# Designing an antibody Fv against a Rieske domain-containing protein from Chloroflexota

Target sequence: MVDSPKSSSSNYKEVKLGSTNIFTSLPCLISIDQENYFLVQNQSGRYSLLSDVCPHMWGTIIIRDDCFLCPDHGWRFDLSKGICINGPRSQMYNIDVINRNGILFAQFQYQ

Starting Fv, with each chain numbered sequentially: VH: EVKLLESGPGLVQPSQTLSLTCTVSGFSHSFLGPSWVRQPPGKGLEWIAAIGWDDTKYYNSALKSRLSINRDTSKSQVFLKMNSLQTEDTAIYFCTRYGSQNTADYWGPGTMVTVSS VL: DIQMTQSPPSLSASLGDKVTITCQASQDISNLLAWYQQKPGKAPRQLIRYASQLALGTPSRFSGSGSGRDFSFSISNVASEDIASYYCLQHYDGFTFGAGTKLEIK

Modelled complex:
Amino acid sequence: MVDSPKSSSSNYKEVKLGSTNIFTSLPCLISIDQENYFLVQNQSGRYSLLSDVCPHMWGTIIIRDDCFLCPDHGWRFDLSKGICINGPRSQMYNIDVINRNGILFAQFQYQ
Amino acid sequence: EVKLLESGPGLVQPSQTLSLTCTVSGFSHSFLGPSWVRQPPGKGLEWIAAIGWDDTKYYNSALKSRLSINRDTSKSQVFLKMNSLQTEDTAIYFCTRYGSQNTADYWGPGTMVTVSS
Amino acid sequence: DIQMTQSPPSLSASLGDKVTITCQASQDISNLLAWYQQKPGKAPRQLIRYASQLALGTPSRFSGSGSGRDFSFSISNVASEDIASYYCLQHYDGFTFGAGTKLEIK
């Protein structure tokens, strides 16, 4: 028997975030299990969570000057997808969000 | 709730390769940025390696030529390999995650590795 | 590589004392310095990050200060539960612990 993961790609732990009606100003900081995320929405209206932990040496990301900024080393990321805009190819850690009839749910990978 | 747990061989011989596993239980969000830190008996802490969620790898420069860090997100595991072991590599090896601004750091209990013939 | 020089290597204090531990970096590291406590037989615990910011759950009798190259960590009103080793950690370029300071109560 091979040591493979479960076959289902829907192996996610869902966390209810709330109604879209309460998320009127984005990006919005959300805390889940003592971890911080920014709720963002791209131009097509799709939501996601972006971790506030910088991919470069794990600094804390803040919002500054119309982007995400890690002050530790000055890396900046765009507000819609968290893609690094001022240097190396990198991206903030993202968590898929689904919208079920106006209620948002974050899809954390199941363990 | 999130926990980190190290597993390893206990006793190994010089020149062999050390293989350590850190298993994360709970959500996968604690997977972000795990590090390995070691502590020889009676001595201080030494950071040795880390891997980011984007597979970016960071190594202690003095040890880099002997180190390899990898991950398997489907199993929520991070692996450390260290080649060419010497007795000086005898230490407790911790898996840890550096805390963000508003969160506590997470540490495993550590696993003892003894390098002895 | 960034070297961290921590002093003193050991301290002996009476209950209620104020003690101070210092770390000096070999180059400017801004405020990217943390302080850790490690009690005998336990994993370390972060007490302070960004030189002066108390980590979650850190009692207010602990404090830190400094930027650039020179950093200090203090415990006011030392208590018996503060028997531990204390380490600074720079995280500006790579990660480097100081050599540690063992605190004993006399």
């Amino acid at each position: 028997m091979v040591d493979s993961p479960k076959s289902s790609s829907s192996n996610y732990k869902e966390v209810k975030l709330g109604s879209t009606n309460i998320f009127t100003s984005l990006p919005c900081l959300i805390s889940i299990d003592q971890e911080n995320y920014f709720l963002v929405q791209n131009q097509s209206g799709r939501y996601s969570l972006l971790s506030d932990v910088c991919p470069h040496m794990w600094g804390t990301i803040i919002i500054r000057d119309d982007c995400f900024l890690c002050p530790d080393h000055g890396w900046r990321f765009d507000l819609s997808k968290g893609i690094c805009i001022n240097g190396p190819r990198s991206q903030m850690y993202n968590i898929d969000v689904i919208n079920r009839n106006g209620i948002l749910f974050a899809q954390f990978q199941y363990q | 709730e999130v926990k980190l747990l190290e597993s390893g061989p206990g006793l190994v011989q010089p020149s062999q390769t050390l293989s350590l596993t850190c298993t994360v239980s709970g959500f996968s969000h604690s997977f972000l940025g795990p590090s390995w830190v070691r502590q020889p008996p009676g001595k201080g802490l030494e950071w040795i390696a880390a891997i980011g969620w984007d597979d970016t790898k960071y190594y202690n420069s003095a040890l880099k030529s002997r180190l390899s860090i990898n991950r398997d997100t489907s199993k929520s595991q991070v692996f450390l390999k260290m080649n060419s072991l010497q007795t000086e590599d005898t230490a407790i090896y911790f898996c840890t995650r550096y805390g963000s601004q508003n969160t506590a750091d997470y540490w495993g209990p550590g696993t003892m590795v003894t390098v002895s013939s | 590589d960034i070297q961290m020089t921590q002093s003193p290597p050991s301290l002996s204090a009476s209950l209620g004392d104020k003690v101070t531990i210092t770390c000096q970096a070999s180059q400017d590291i801004s405020n990217l310095l943390a302080w850790y406590q490690q009690k005998p037989g336990k994993a370390p615990r972060q007490l302070i990050r960004y030189a002066s910011q108390l980590a979650l759950g850190t009692p207010s009798r602990f404090s830190g200060s400094g930027s650039g190259r020179d950093f200090s960590f203090s415990i006011s009103n030392v208590a018996s539960e503060d028997i531990a080793s204390y380490y600074c950690l720079q995280h500006y370029d790579g990660f480097t612990f100081g050599a540690g300071t063992k605190l004993e109560i006399k």

All structures and effects on binding described here are computed predictions rather than measurements.

## Heavy-chain Leu32Met and Asp54Ser

This pair of replacements leaves predicted affinity essentially unchanged. Met32 trades leucine's contact with target Tyr93 for packing against Ser51 and Val53, while Ser54 loses aspartate's hydrogen bond to target Ser90. Gains and losses may cancel, and the starting design remains the current lead.

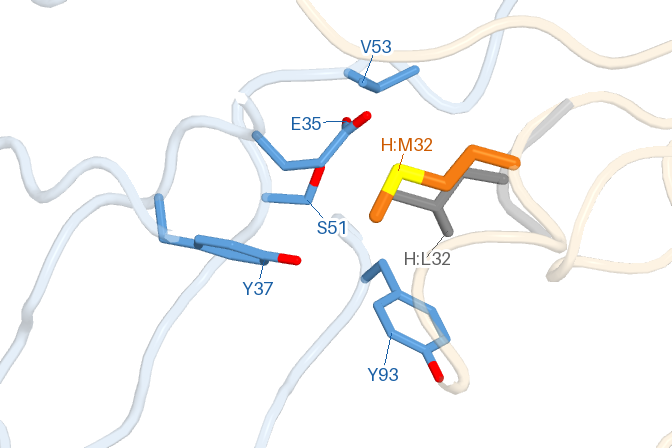
Heavy-chain Leu32Met near target Ser51, Val53 and Tyr93, with the old side chain gray, the new one orange and target residues blue. Only one of the repeated predictions is pictured each time, with dashes for its possible hydrogen bonds; the text counts only contacts that most of the models share.

## Heavy-chain Ser28Thr, Gly52Pro, Arg97Leu and Ser100Lys

Predicted affinity falls with these four replacements. Lys100 forms a salt bridge to target Asp52, and Pro52 meets target Pro55. However, Thr28 makes no steady contact, and neutral Leu97 cannot keep arginine's salt bridge to target Glu35. Leaving that carboxylate without its partner is one plausible cost, though no single replacement can be blamed.

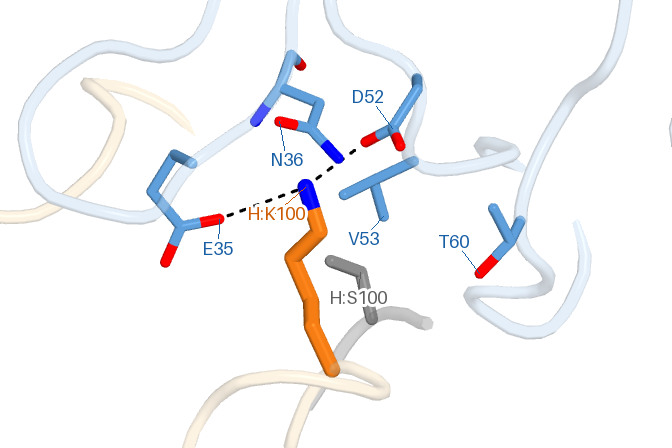
Heavy-chain Ser100Lys near target Glu35, Asp52 and Val53.

## Heavy-chain Tyr58Leu

On its own, Tyr58Leu decreases predicted affinity. The tyrosine in CDR-H2 lies against target His56, Met57 and Trp58, whereas leucine keeps only the latter two. A shorter aliphatic side chain probably covers this loop less well.

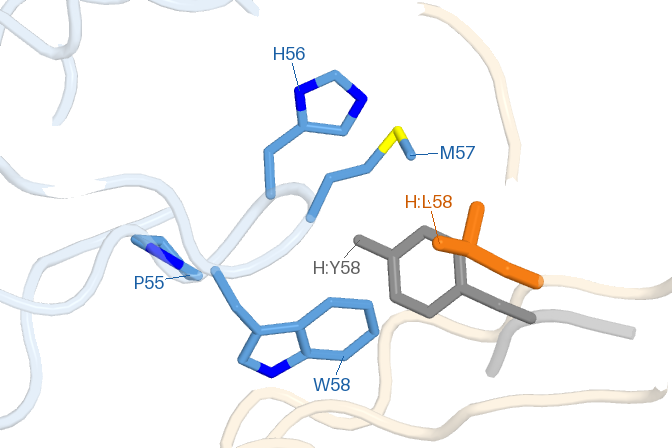
Heavy-chain Tyr58Leu beside target His56, Met57 and Trp58.

## Light-chain His91Phe and Asp93Arg

Predicted affinity decreases for this CDR-L3 candidate. Before and after, position 91 only grazes target Met57, Asp72 and His73, and position 93 grazes Met57. The contacts do not explain the decline, and the starting design stays in the lead.

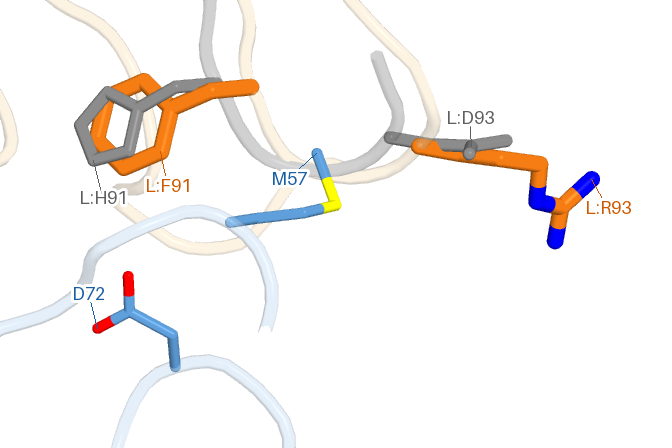
Light-chain His91Phe and Asp93Arg near target Met57 and Asp72.

## Heavy-chain Asp105Lys

With this charge reversal in CDR-H3, predicted affinity rises. Aspartate has no steady target contact, but the longer lysine reaches target Gln34 with a hydrogen bond. Heavy-chain Ser100 also gains hydrogen bonds to target Glu35, and heavy-chain Tyr98 settles against target Trp58. A positive group likely suits the neighborhood of Glu35 better than another carboxylate. This candidate becomes the current lead.

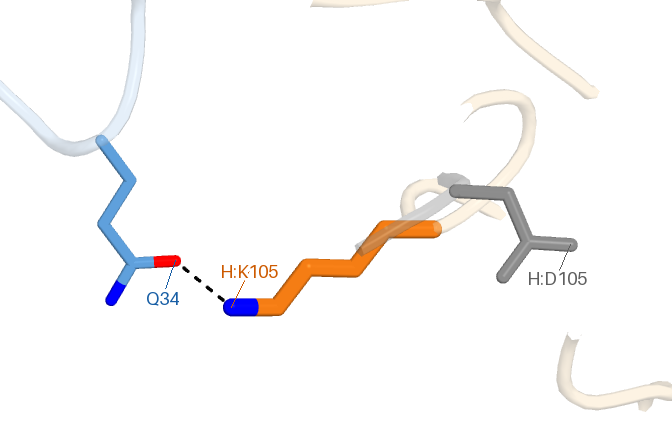
Heavy-chain Asp105Lys beside target Gln34.

## Heavy-chain Phe31His

Predicted affinity increases with Phe31His in CDR-H1. Phenylalanine makes no steady contact, whereas histidine nestles against target Tyr37, Ser51 and Tyr93 and hydrogen-bonds to Ser51. A ring that can both pack and hydrogen-bond seems well matched to these hydroxyl-bearing residues. Meanwhile, heavy-chain Lys105 takes over the salt bridge to target Glu35 from heavy-chain Arg97 and bonds to the backbone of target Gln34. His31 is carried forward.

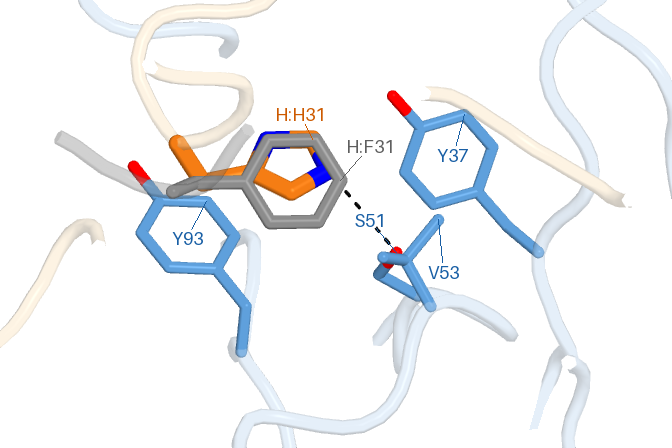
Heavy-chain Phe31His among target Tyr37, Ser51 and Tyr93.

## Heavy-chain Gly99Asp

Introducing aspartate here makes predicted affinity fall. Glycine lightly brushes target Glu35 and Val53, so its replacement puts a negative charge close to Glu35. Heavy-chain Lys105 loses both its salt bridge to that residue and its bond to the target Gln34 backbone. Repulsion probably unsettles this network, outweighing a few contacts gained elsewhere.

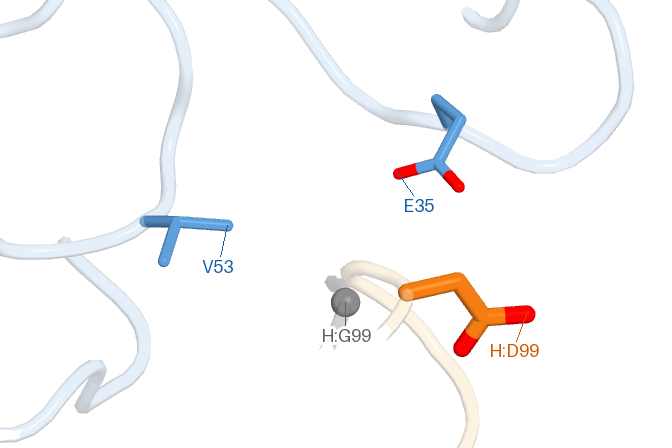
Heavy-chain Gly99Asp near target Glu35 and Val53.

## Heavy-chain His29Ile

Predicted affinity decreases with His29Ile. In the current lead, this CDR-H1 histidine rests against target Glu35, Tyr37 and Phe108 and hydrogen-bonds to Tyr37. Isoleucine retains none of these contacts, suggesting that the site needs a flat, polar ring more than hydrophobic bulk.

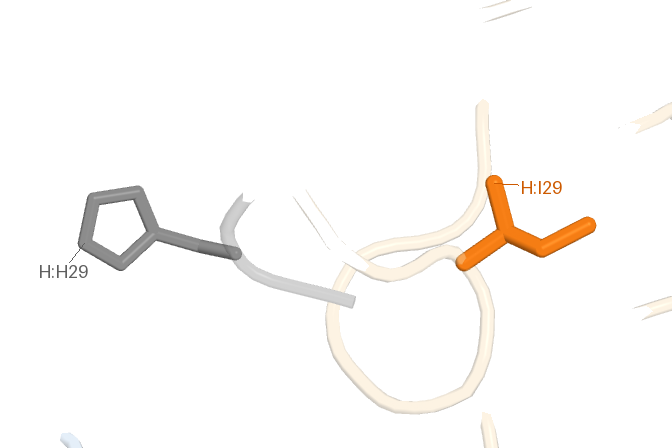
Heavy-chain His29Ile, with the old binder laid onto the new pose and no target residue close enough to draw.

## Heavy-chain Tyr58Phe

Removing just the tyrosine hydroxyl is enough for predicted affinity to fall. Tyr58 touches target Met57 and Trp58 in the current lead, but phenylalanine keeps only Met57. Together with the leucine result, this suggests that the whole tyrosine side chain matters, although no hydrogen bond from its hydroxyl is apparent.

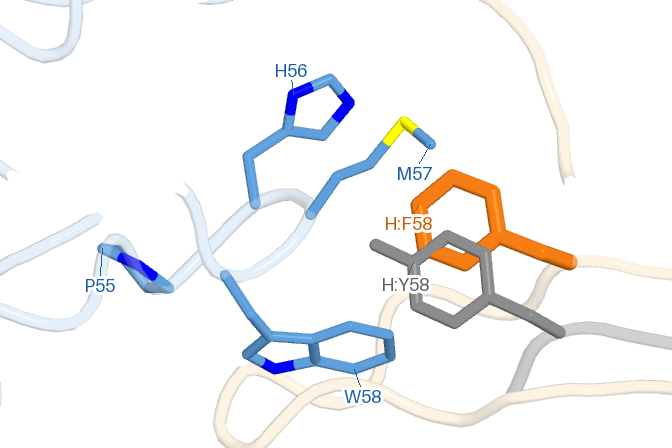
Heavy-chain Tyr58Phe beside target Met57 and Trp58.

## Heavy-chain Ala50Thr, Tyr98Val and Gln101Leu with light-chain Leu56Gln

Predicted affinity falls sharply for this candidate. Tyr98 lies against target Val53 and Trp58, while valine only skims Trp58. Thr50 keeps alanine's contact with that tryptophan, Leu101 presses closer to target Thr60, and light-chain position 56 stays out of contact. Elsewhere, heavy-chain Lys105 loses its bond to the target Gln34 backbone, and heavy-chain Tyr106 leaves target Glu35. CDR-H3 may be seated less well, but the cause is not isolated.

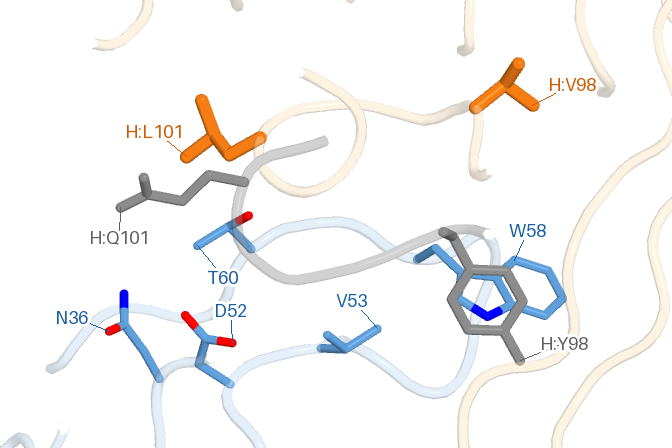
Heavy-chain Gln101Leu and Tyr98Val near target Val53, Trp58 and Thr60.

## Heavy-chain Ser28Tyr, Leu32Arg, Gly33Ala and Tyr98Ala

Together, these replacements increase predicted affinity. Leu32 sits against target Glu35 and Val53; arginine preserves the Val53 contact and adds a salt bridge to Glu35. Ala98 still meets target Trp58, so a large ring is evidently not required there. Tyr28 and Ala33 make only glancing contact with target Gln109 and Trp58, respectively, and light-chain His91 gains a hydrogen bond to target Asp72. The salt bridge is an attractive explanation, but credit belongs to the set, and all four enter the current lead.

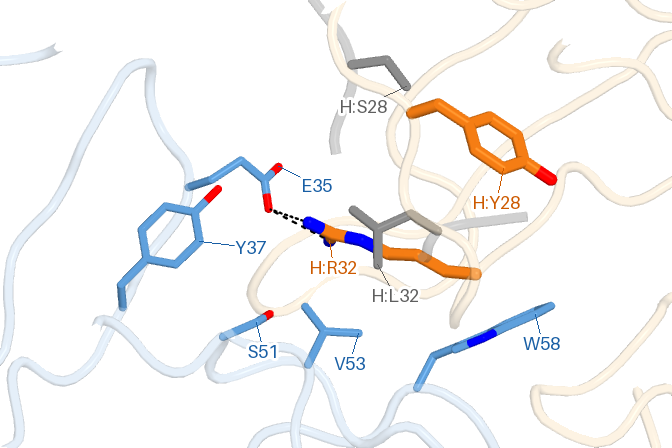
Heavy-chain Leu32Arg and Ser28Tyr with target Glu35, Val53 and Trp58, the old binder laid onto the new pose.

## Heavy-chain Ile51Val, Tyr58Asn and Ser100Thr with light-chain Tyr92His

Predicted affinity decreases with this combination. Thr100 preserves serine's hydrogen bonds to target Glu35, Asn36 and Asp52, and light-chain His92 keeps the backbone bond to target His73. Val51, like isoleucine, only brushes target Trp58. Asn58 gives up tyrosine's faint contacts with target His56 and Met57, and heavy-chain Arg32 slips off target Val53. These modest changes leave the cause uncertain, though the result agrees with the earlier preference for Tyr58.

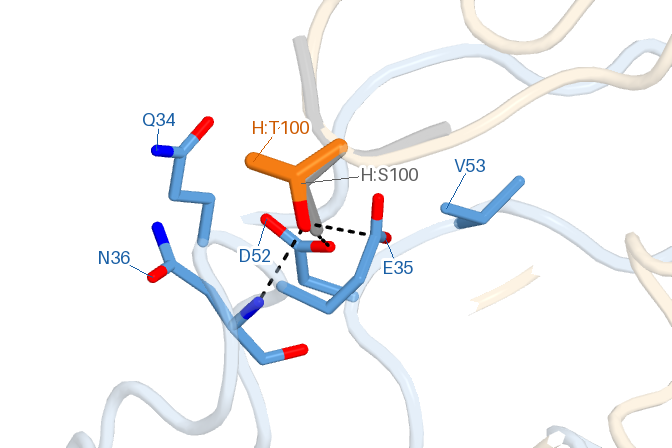
Heavy-chain Ser100Thr beside target Glu35, Asn36 and Asp52.

## Heavy-chain Ser35Thr with light-chain Leu32Ala

A large decrease in predicted affinity follows these two replacements. Thr35 makes fuller contact with target Trp58 than serine does, but light-chain Ala32 is too short to maintain leucine's packing against target Asp72. Light-chain Arg49 also loses its hydrogen bond to target Thr60. Weaker light-chain support could be responsible, as could crowding at the tryptophan.

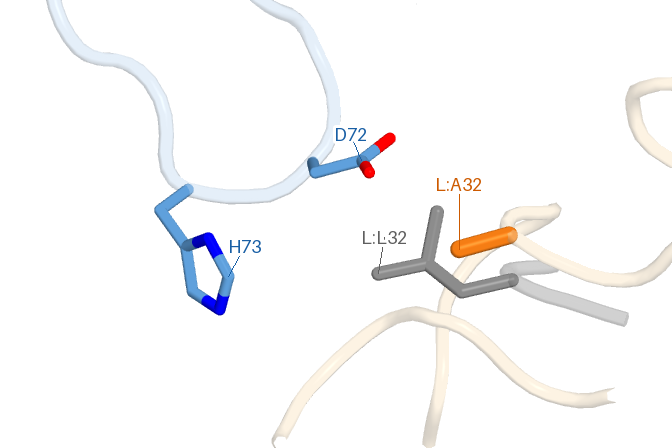
Light-chain Leu32Ala near target Asp72 and His73.

## Heavy-chain His29Gly and Tyr106Gly with light-chain Arg49Lys and Tyr92Arg

Here predicted affinity falls steeply. The glycines erase His29's contact with target Tyr93 and Tyr106's packing and hydrogen bond with target Glu35. Light-chain Lys49 loses arginine's hydrogen bond to target Thr60, while Arg92 retains the backbone bond to target His73. The Fv shifts, and heavy-chain Ser100 no longer bonds to Glu35. Removing several supports at once probably loosens the whole fit.

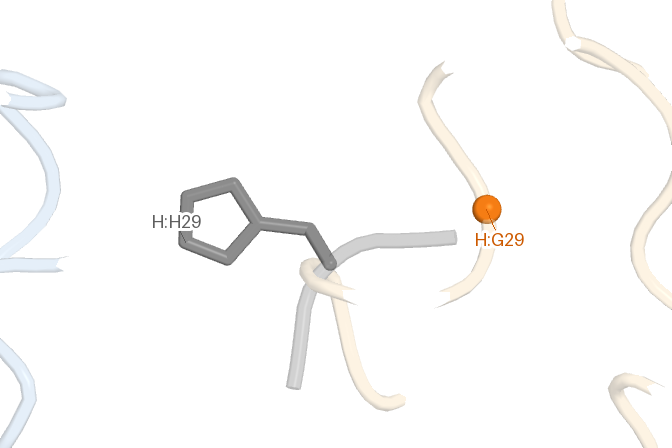
Heavy-chain His29Gly, with the old binder laid onto the new pose and no target residue near enough to show.

## Heavy-chain His31Leu, Trp53Gln and Tyr106Arg with light-chain His91Leu

This candidate shows a marked fall in predicted affinity. Trp53 in CDR-H2 spans target Pro55, His56, Trp75, Arg89 and Ser90, a broad patch that glutamine abandons for Tyr93. Leu31 keeps histidine's contact with Tyr93, but light-chain Leu91 cannot hydrogen-bond to target Asp72. Arg106 forms a salt bridge to target Glu35, yet the Fv moves and heavy-chain Ser100 loses its hold on that residue. An added charge pair apparently cannot offset these combined losses.

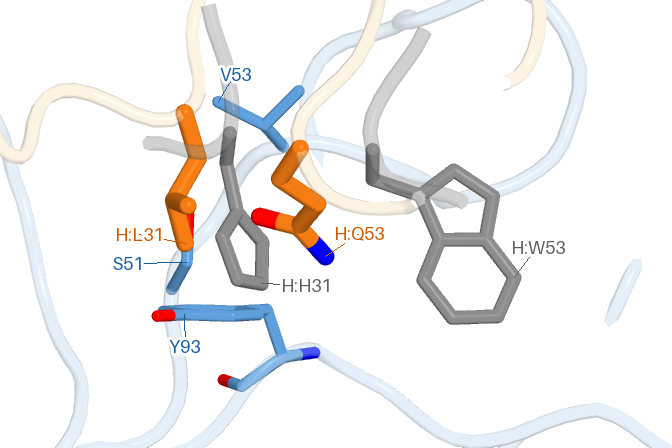
Heavy-chain Trp53Gln and His31Leu with target Ser51, Val53 and Tyr93, the old binder laid onto the new pose.

## Heavy-chain Thr103Val with light-chain Ser30Asn

Predicted affinity rises with this pair. Thr103 in CDR-H3 hardly reaches target Trp58, whereas valine, with a methyl in place of the hydroxyl, sits against it. Light-chain position 30 makes no steady contact before or after, and light-chain His91 loses its hydrogen bond to target Asp72. Better nonpolar packing is the likelier explanation, although neither replacement is tested alone. Both are kept.

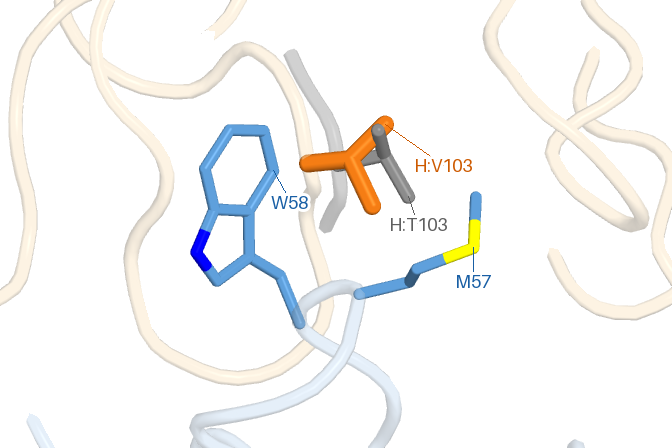
Heavy-chain Thr103Val beside target Met57 and Trp58.

## The resulting design

The best design carries heavy-chain Ser28Tyr, Phe31His, Leu32Arg, Gly33Ala, Tyr98Ala, Thr103Val and Asp105Lys, plus light-chain Ser30Asn. Its predicted affinity is far above that of the starting Fv, and its interface is modelled with confidence.

Final Fv: VH: EVKLLESGPGLVQPSQTLSLTCTVSGFYHSHRAPSWVRQPPGKGLEWIAAIGWDDTKYYNSALKSRLSINRDTSKSQVFLKMNSLQTEDTAIYFCTRAGSQNVAKYWGPGTMVTVSS VL: DIQMTQSPPSLSASLGDKVTITCQASQDINNLLAWYQQKPGKAPRQLIRYASQLALGTPSRFSGSGSGRDFSFSISNVASEDIASYYCLQHYDGFTFGAGTKLEIK

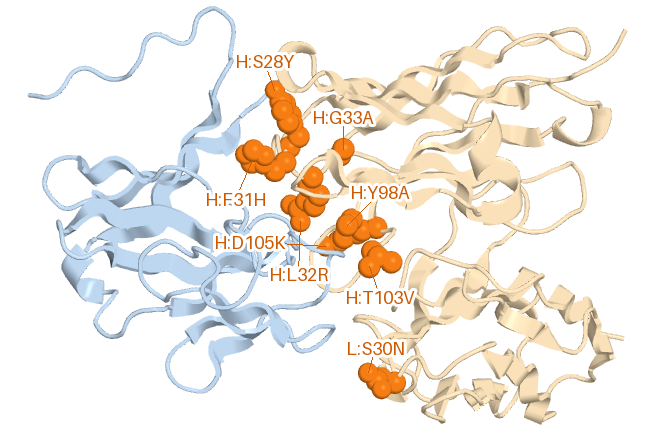
The final complex, with the target pale blue, the binder pale orange and side chains that differ from the start shown as orange spheres.

## What this target wants from a binder

The predictions favor positive charge and hydrogen-bond donors around target Glu35. Heavy-chain Lys105 supplies a salt bridge, Tyr106 a hydrogen bond, and the small Ser100 links Glu35, Asn36 and Asp52. Target Trp58 appears to suit compact nonpolar partners such as heavy-chain Ala98 and Val103, alongside light-chain Phe95, with tyrosine preferred at heavy-chain position 58.

Rings carry much of the remaining modelled interface. Heavy-chain His29 bonds to target Tyr37, while His31 and Arg32 meet target Tyr93. Heavy-chain Trp53 covers the patch around target Pro55 and Trp75, and heavy-chain Phe27 and Tyr28 lie along the target's C-terminal stretch. Light-chain Leu32, Arg49 and Tyr50 hold target Asp72 and Thr60 through packing and hydrogen bonds.

The predictions disfavor acidic side chains near target Glu35 and nonpolar substitutes for heavy-chain His29 or Tyr58. With less certainty, because those replacements come in groups, they also argue against shrinking heavy-chain Trp53, heavy-chain Tyr106 or light-chain Leu32.